# Shaping a nanobody against a ribonuclease P protein

The target is the ribonuclease P protein component from Prevotellaceae.

Target sequence: MEKPFGFPKIEHLCLRTDVEALFASGSRASSVYPLRAVYRLVDHDGKEPKVKVLISVSKRCFKHAVDRNRAKRQLREAYRHHKDILREALPENTALHIGFLWLSNKPVTSAVVEERLVKLMQNVGDKLLKEQENKNNE

Starting nanobody, numbered sequentially along the chain: QVQLVESGGGLVQAGGSLRLSCAASGFIPWNAAMAWFRRAPGKEREFVAAIELIDDETFYTDSVKGRFTISRDHAKNTVSLQMNSLRPEDTAVYYCATLGYKPGLRYWGQGTRVTVSA

All structures and binding effects described here are computed predictions rather than measurements.

## CDR3 beside target L103

The first variant changes L to E at position 99 of the nanobody, where the leucine rests against target L103. Predicted affinity falls sharply, and the starting design remains the current lead. The variant has no reliable modelled pose, probably because a charged carboxylate is costly to bury against a hydrophobic side chain.

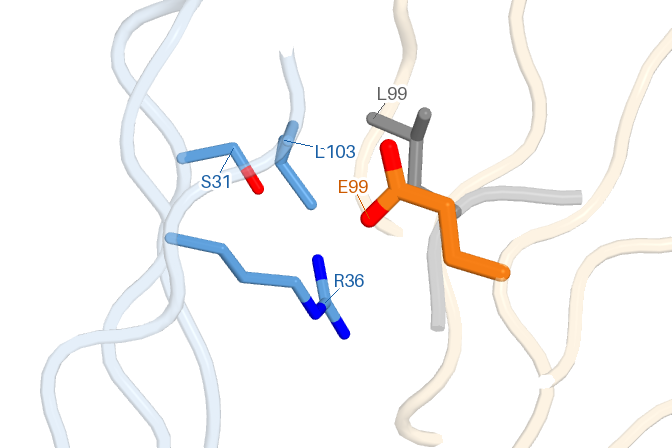
L to E at position 99, overlaid on the earlier pose, with the old side chain gray, the new one orange and target S31, R36 and L103 blue. Dashes in these pictures mark polar contacts in a single prediction; the text follows the consensus of the predictions, so the two can differ.

Further along CDR3, R to P at position 106 replaces an arginine that hydrogen bonds to the backbone of target L103. Predicted affinity increases, and this variant becomes the current lead. The proline only grazes target Y33 and L103, but nanobody L105 gains contact with target C61 and S104, and nanobody E52 with target A29. Proline restricts the backbone and may hold the loop in a shape that suits its neighbours.

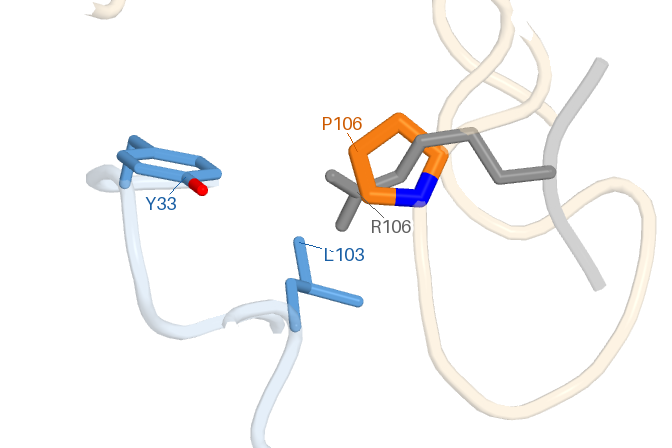
R to P at position 106 beside target Y33 and L103, with the old binder overlaid on the new pose.

## Around target S31, R36 and R60

In CDR1, A to V at position 33 enlarges a residue that lightly touches target S31 and R36. The predicted effect is strongly negative, so alanine stays. No convincing complex emerges, which suggests that there is too little room for a branched side chain.

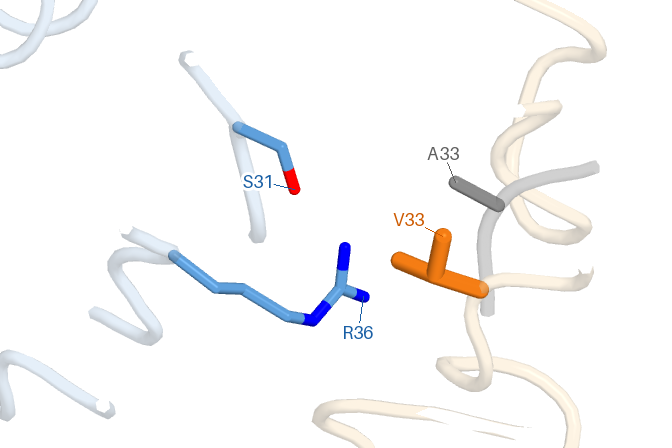
A to V at position 33, with target S31 and R36.

The change A to Y at position 33 puts an aromatic ring in the same spot beside target S31 and R36. It is predicted to weaken binding greatly and is set aside. The nanobody's placement is again uncertain. A space too tight for valine would hardly admit tyrosine, however well such rings can stack on arginine.

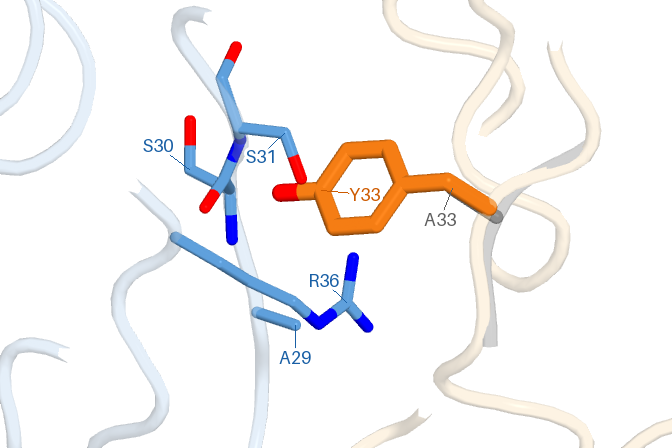
A to Y at position 33, overlaid on the earlier pose, with target A29, S30, S31 and R36.

In CDR2, E to S at position 52 replaces a glutamate that lies against target A29 and S30, hydrogen bonds to the backbone and side chain of S31, and forms a salt bridge with R36. Predicted affinity decreases steeply, leaving the current lead unchanged. The variant finds no dependable pose. Serine is uncharged and probably too short to maintain this network.

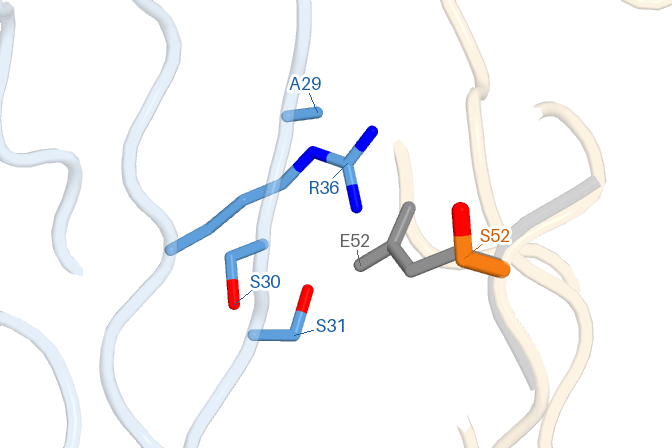
E to S at position 52, overlaid on the earlier pose, with target A29, S30, S31 and R36.

Back in CDR3, L to Y at position 105 alters a residue nestled among target R60, C61, S104 and N105. Predicted affinity falls, and leucine is retained. The tyrosine merely brushes target R60, and nanobody L99 loses its contact with target L103, although nanobody N31 and Y101 gain contacts with target S27 and F23. The flat ring seems to fit this site less well than compact leucine.

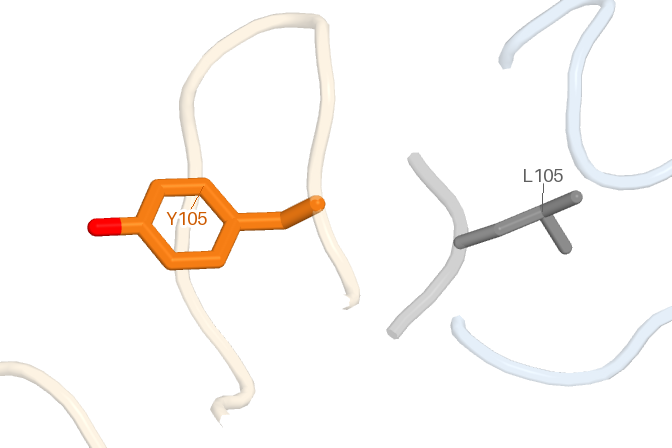
L to Y at position 105, with the old binder overlaid on the new pose.

With A to D at position 33, an acid replaces the alanine that skims target S31 and R36. There is a large decrease in predicted affinity, so the change is dropped. No trustworthy pose results. Although a nearby arginine offers an opposite charge, aspartate may lack the space or the angle to pair with it.

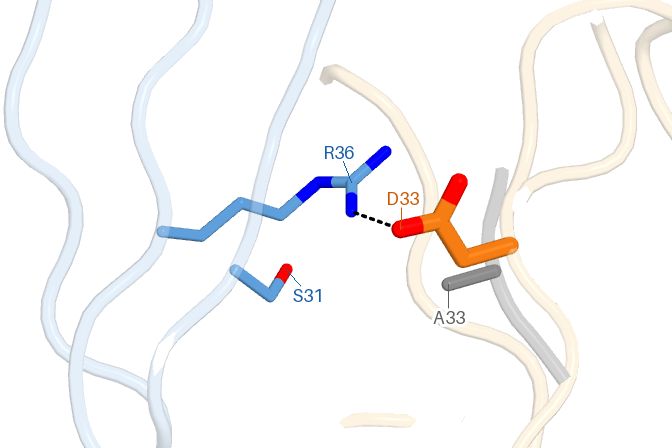
A to D at position 33, with target S31 and R36.

The change A to S at position 33 adds just a hydroxyl to that alanine near target S31 and R36. The predicted effect is negative, though milder than for the larger replacements, and alanine stays. Serine keeps the same light contacts, but packing is lost between nanobody E52 and target A29 and between nanobody E57 and target K127. Even a small addition here may nudge CDR2 out of place.

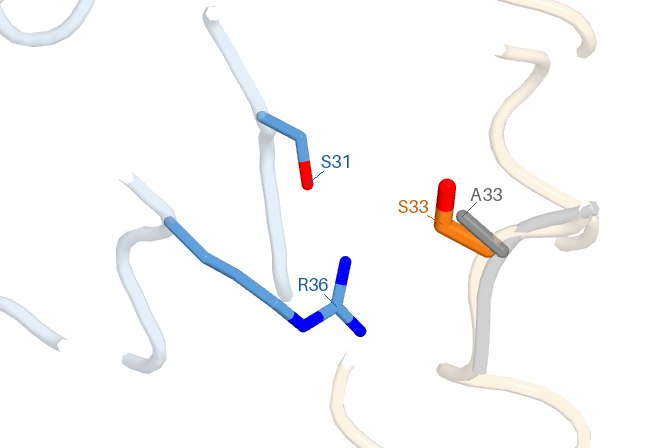
A to S at position 33, with target S31 and R36.

Next, E to L at position 52 puts a hydrocarbon of similar size in place of the glutamate bonded to target S31 and R36. Predicted affinity falls heavily, and the current lead stands. The complex cannot be modelled with confidence. Leucine's side chain can form neither hydrogen bonds nor salt bridges, so filling the space appears insufficient.

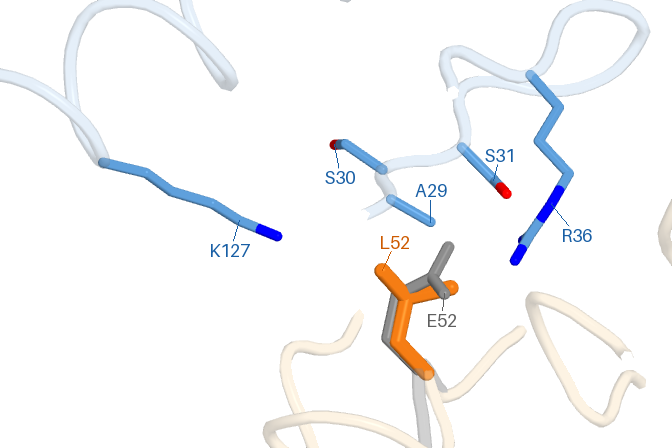
E to L at position 52, overlaid on the earlier pose, with target A29, S30, S31, R36 and K127.

## CDR3 facing target S58 and W102

The change G to F at position 104 adds a ring where glycine sits close to target S58, R60, C61, W102 and L103. This is predicted to weaken binding substantially and is not kept. Phenylalanine does pack against target S58 and L101, but nanobody W30, E52 and L105 lose contacts with target S25, A29 and S104, respectively. Losses across all the CDRs suggest that the ring shifts the whole nanobody.

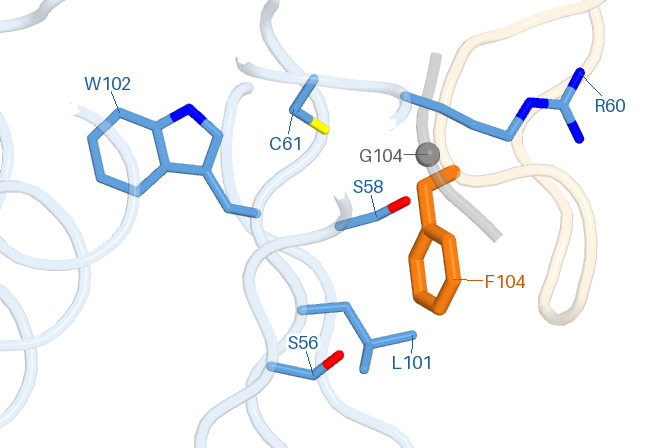
G to F at position 104, with target S56, S58, R60, C61, L101 and W102.

G to M at position 104 presents a flexible side chain to the same target patch. Predicted affinity decreases, so glycine remains. Methionine makes only glancing contact with target R60, and nanobody L105 comes away from target C61 and S104, while nanobody Y101 gains contact with target F23. As with phenylalanine, the loop may need glycine's small size or its unusual backbone freedom.

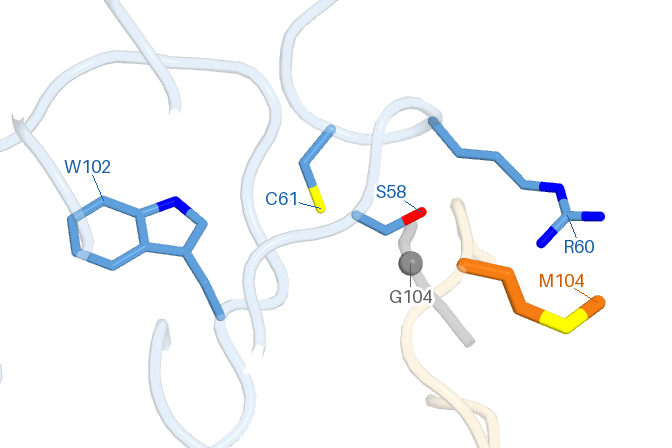
G to M at position 104, with target S58, R60, C61 and W102.

## The target stretch from F23 to S31, and K127

In CDR1, W to S at position 30 removes a tryptophan that lies over target S25 and G26 and hydrogen bonds to the S25 backbone. Predicted affinity rises, and the change joins the current lead. Serine gives up the packing but retains the hydrogen bond. The contacts do not explain the gain, though a small polar residue may suit this polar target loop.

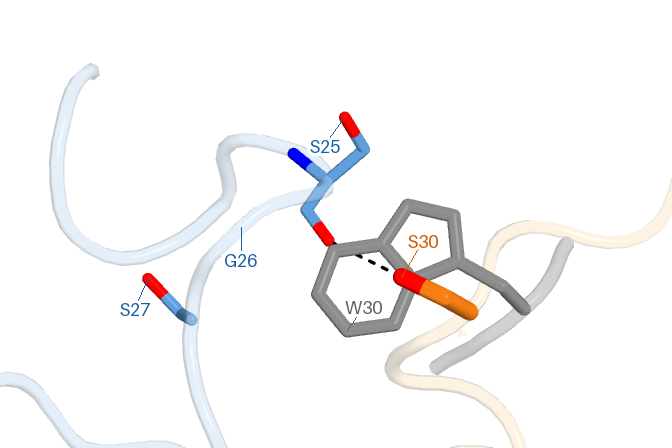
W to S at position 30, with target S25, G26 and S27.

In CDR2, E to R at position 57 reverses the charge of a residue that hydrogen bonds to target S30 and lies along target K127 in a salt bridge. The predicted effect is large and negative, and glutamate is kept. Arginine packs and hydrogen bonds with target N123 instead, and nanobody E52 loses contact with target A29. Repulsion from the lysine probably turns the new side chain away.

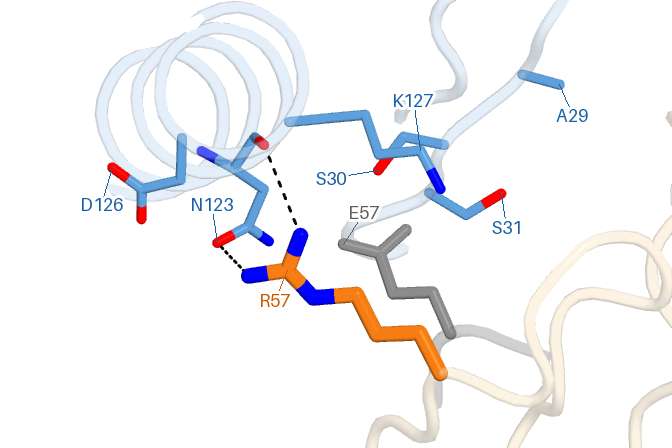
E to R at position 57, with target A29, S30, S31, N123, D126 and K127.

Nearby, I to Y at position 54 replaces an isoleucine that scarcely reaches target S27 and R28. The change is predicted to strengthen binding and is carried forward. Tyrosine settles against target R28, plausibly because an aromatic face suits arginine's flat, charged group. Nanobody N31, L99 and Y101 also gain contacts with target S27, R36 and A24, respectively, while nanobody S30 loses its hydrogen bond to target S25.

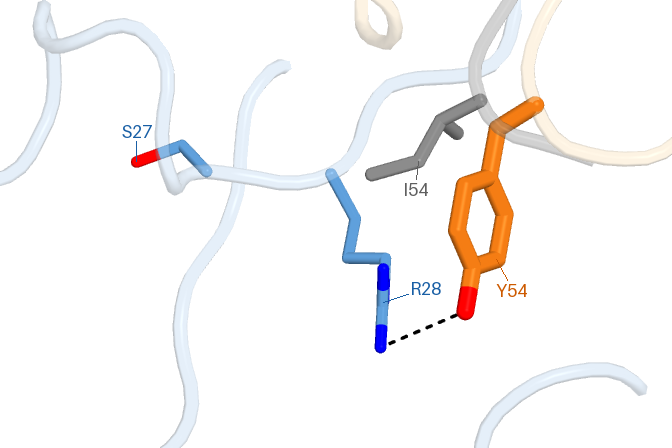
I to Y at position 54, with target S27 and R28.

The change E to D at position 52 shortens the acid that engages target S30, S31 and R36. Predicted affinity falls a long way, so glutamate stays. Aspartate preserves the salt bridge to target R36 but loses the hydrogen bonds to S31 and the packing against S30. Together with the serine and leucine variants, this suggests that the position needs both charge and reach.

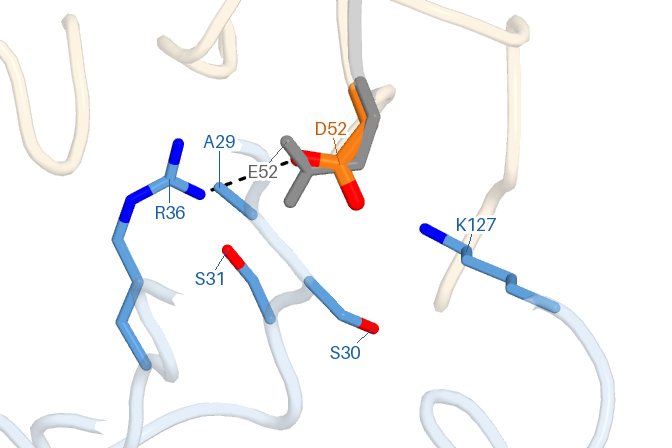
E to D at position 52, with target A29, S30, S31, R36 and K127.

In CDR1, N to D at position 31 turns an amide into an acid. The asparagine hydrogen bonds to the backbone of target A24 and S27, contacts S25 and S27, and bonds to R36 through its own backbone. Predicted affinity decreases, and the current lead is unchanged. Of these contacts, only the bond to R36 survives, and nanobody F59, L99 and G100 also lose contacts. A likely cause is that aspartate's side chain cannot donate hydrogen bonds to backbone carbonyls.

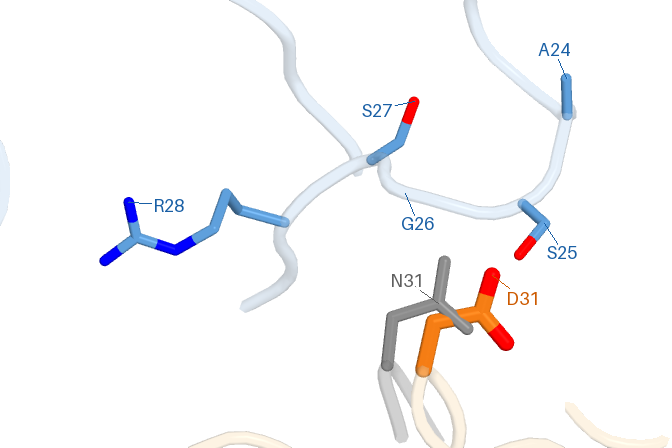
N to D at position 31, with target A24, S25, G26, S27 and R28.

In CDR3, Y to P at position 101 removes an aromatic ring that leans on target F23, A24, S25 and V38. The predicted effect is positive, making this variant the current lead. Proline only lightly touches target F23, V38 and L101, while nanobody N31 loses packing and nanobody G100 loses its backbone bond to target R36. The contacts leave the gain unexplained, although a stiffer loop is one possibility.

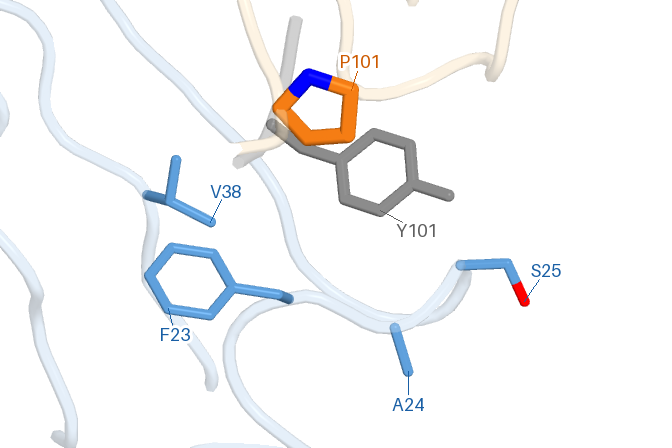
Y to P at position 101, with target F23, A24, S25 and V38.

In CDR2, D to S at position 55 replaces an aspartate that forms a salt bridge with target K127. This is predicted to weaken binding, and aspartate is retained. Serine hardly meets the lysine, and nanobody Y54 loses a hydrogen bond to target R28. The charge pair may also help position the neighbouring tyrosine.

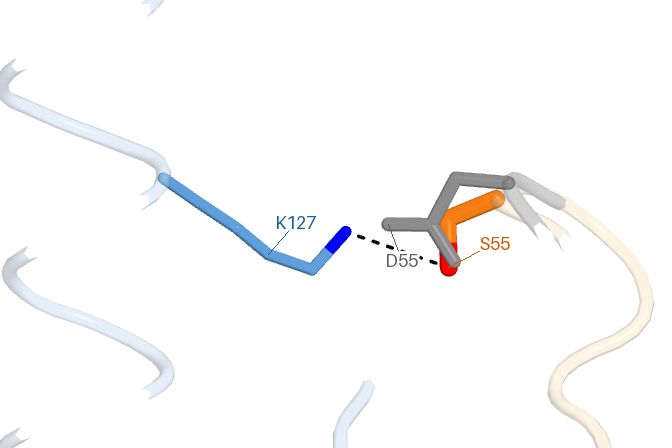
D to S at position 55, with target K127.

## The whole interface

The best design combines R to P at position 106, W to S at position 30, I to Y at position 54 and Y to P at position 101. Its predicted affinity is far above that of the start, and its interface is modelled with confidence.

Final nanobody: QVQLVESGGGLVQAGGSLRLSCAASGFIPSNAAMAWFRRAPGKEREFVAAIELYDDETFYTDSVKGRFTISRDHAKNTVSLQMNSLRPEDTAVYYCATLGPKPGLPYWGQGTRVTVSA

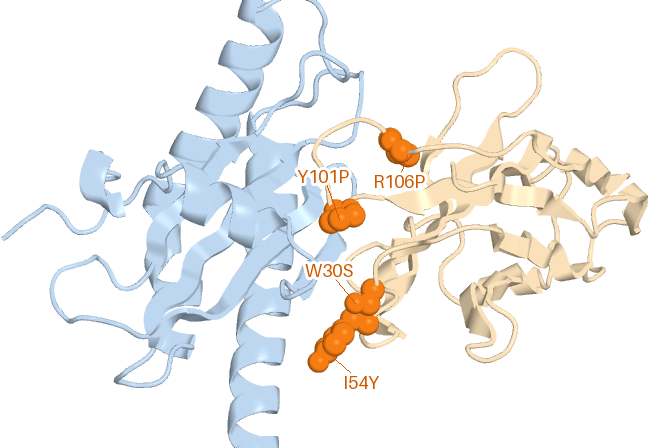
The final complex, with the target pale blue, the nanobody pale orange and side chains that differ from the start as orange spheres.

The predictions favor an acidic CDR2 against this target's basic residues. Nanobody position 52 calls for glutamate, which reaches both target S31 and R36, while nanobody D55 and E57 pair with target K127. Tyrosine at position 54 suits target R28, and asparagine at position 31 supplies a hydrogen bond to the target backbone at A24.

Hydrophobic contacts flank this polar centre. Leucine is favored at position 99, against target R36 and L103, and at position 105, against target R60, C61, S104 and N105. Nanobody F37, F47 and F59 gather around target Y33, nanobody P103 meets target F23, and nanobody E44 pairs with target K106, though no variant tests these positions.

The predictions also favor compact residues at several nanobody sites: serine at 30, alanine at 33, glycine at 104, and proline at 101 and 106. They argue against adding bulk at 33, 104 or 105, placing an acid at 31 or 99, shortening the glutamate at 52, and removing or reversing the negative charges that face target R36 and K127.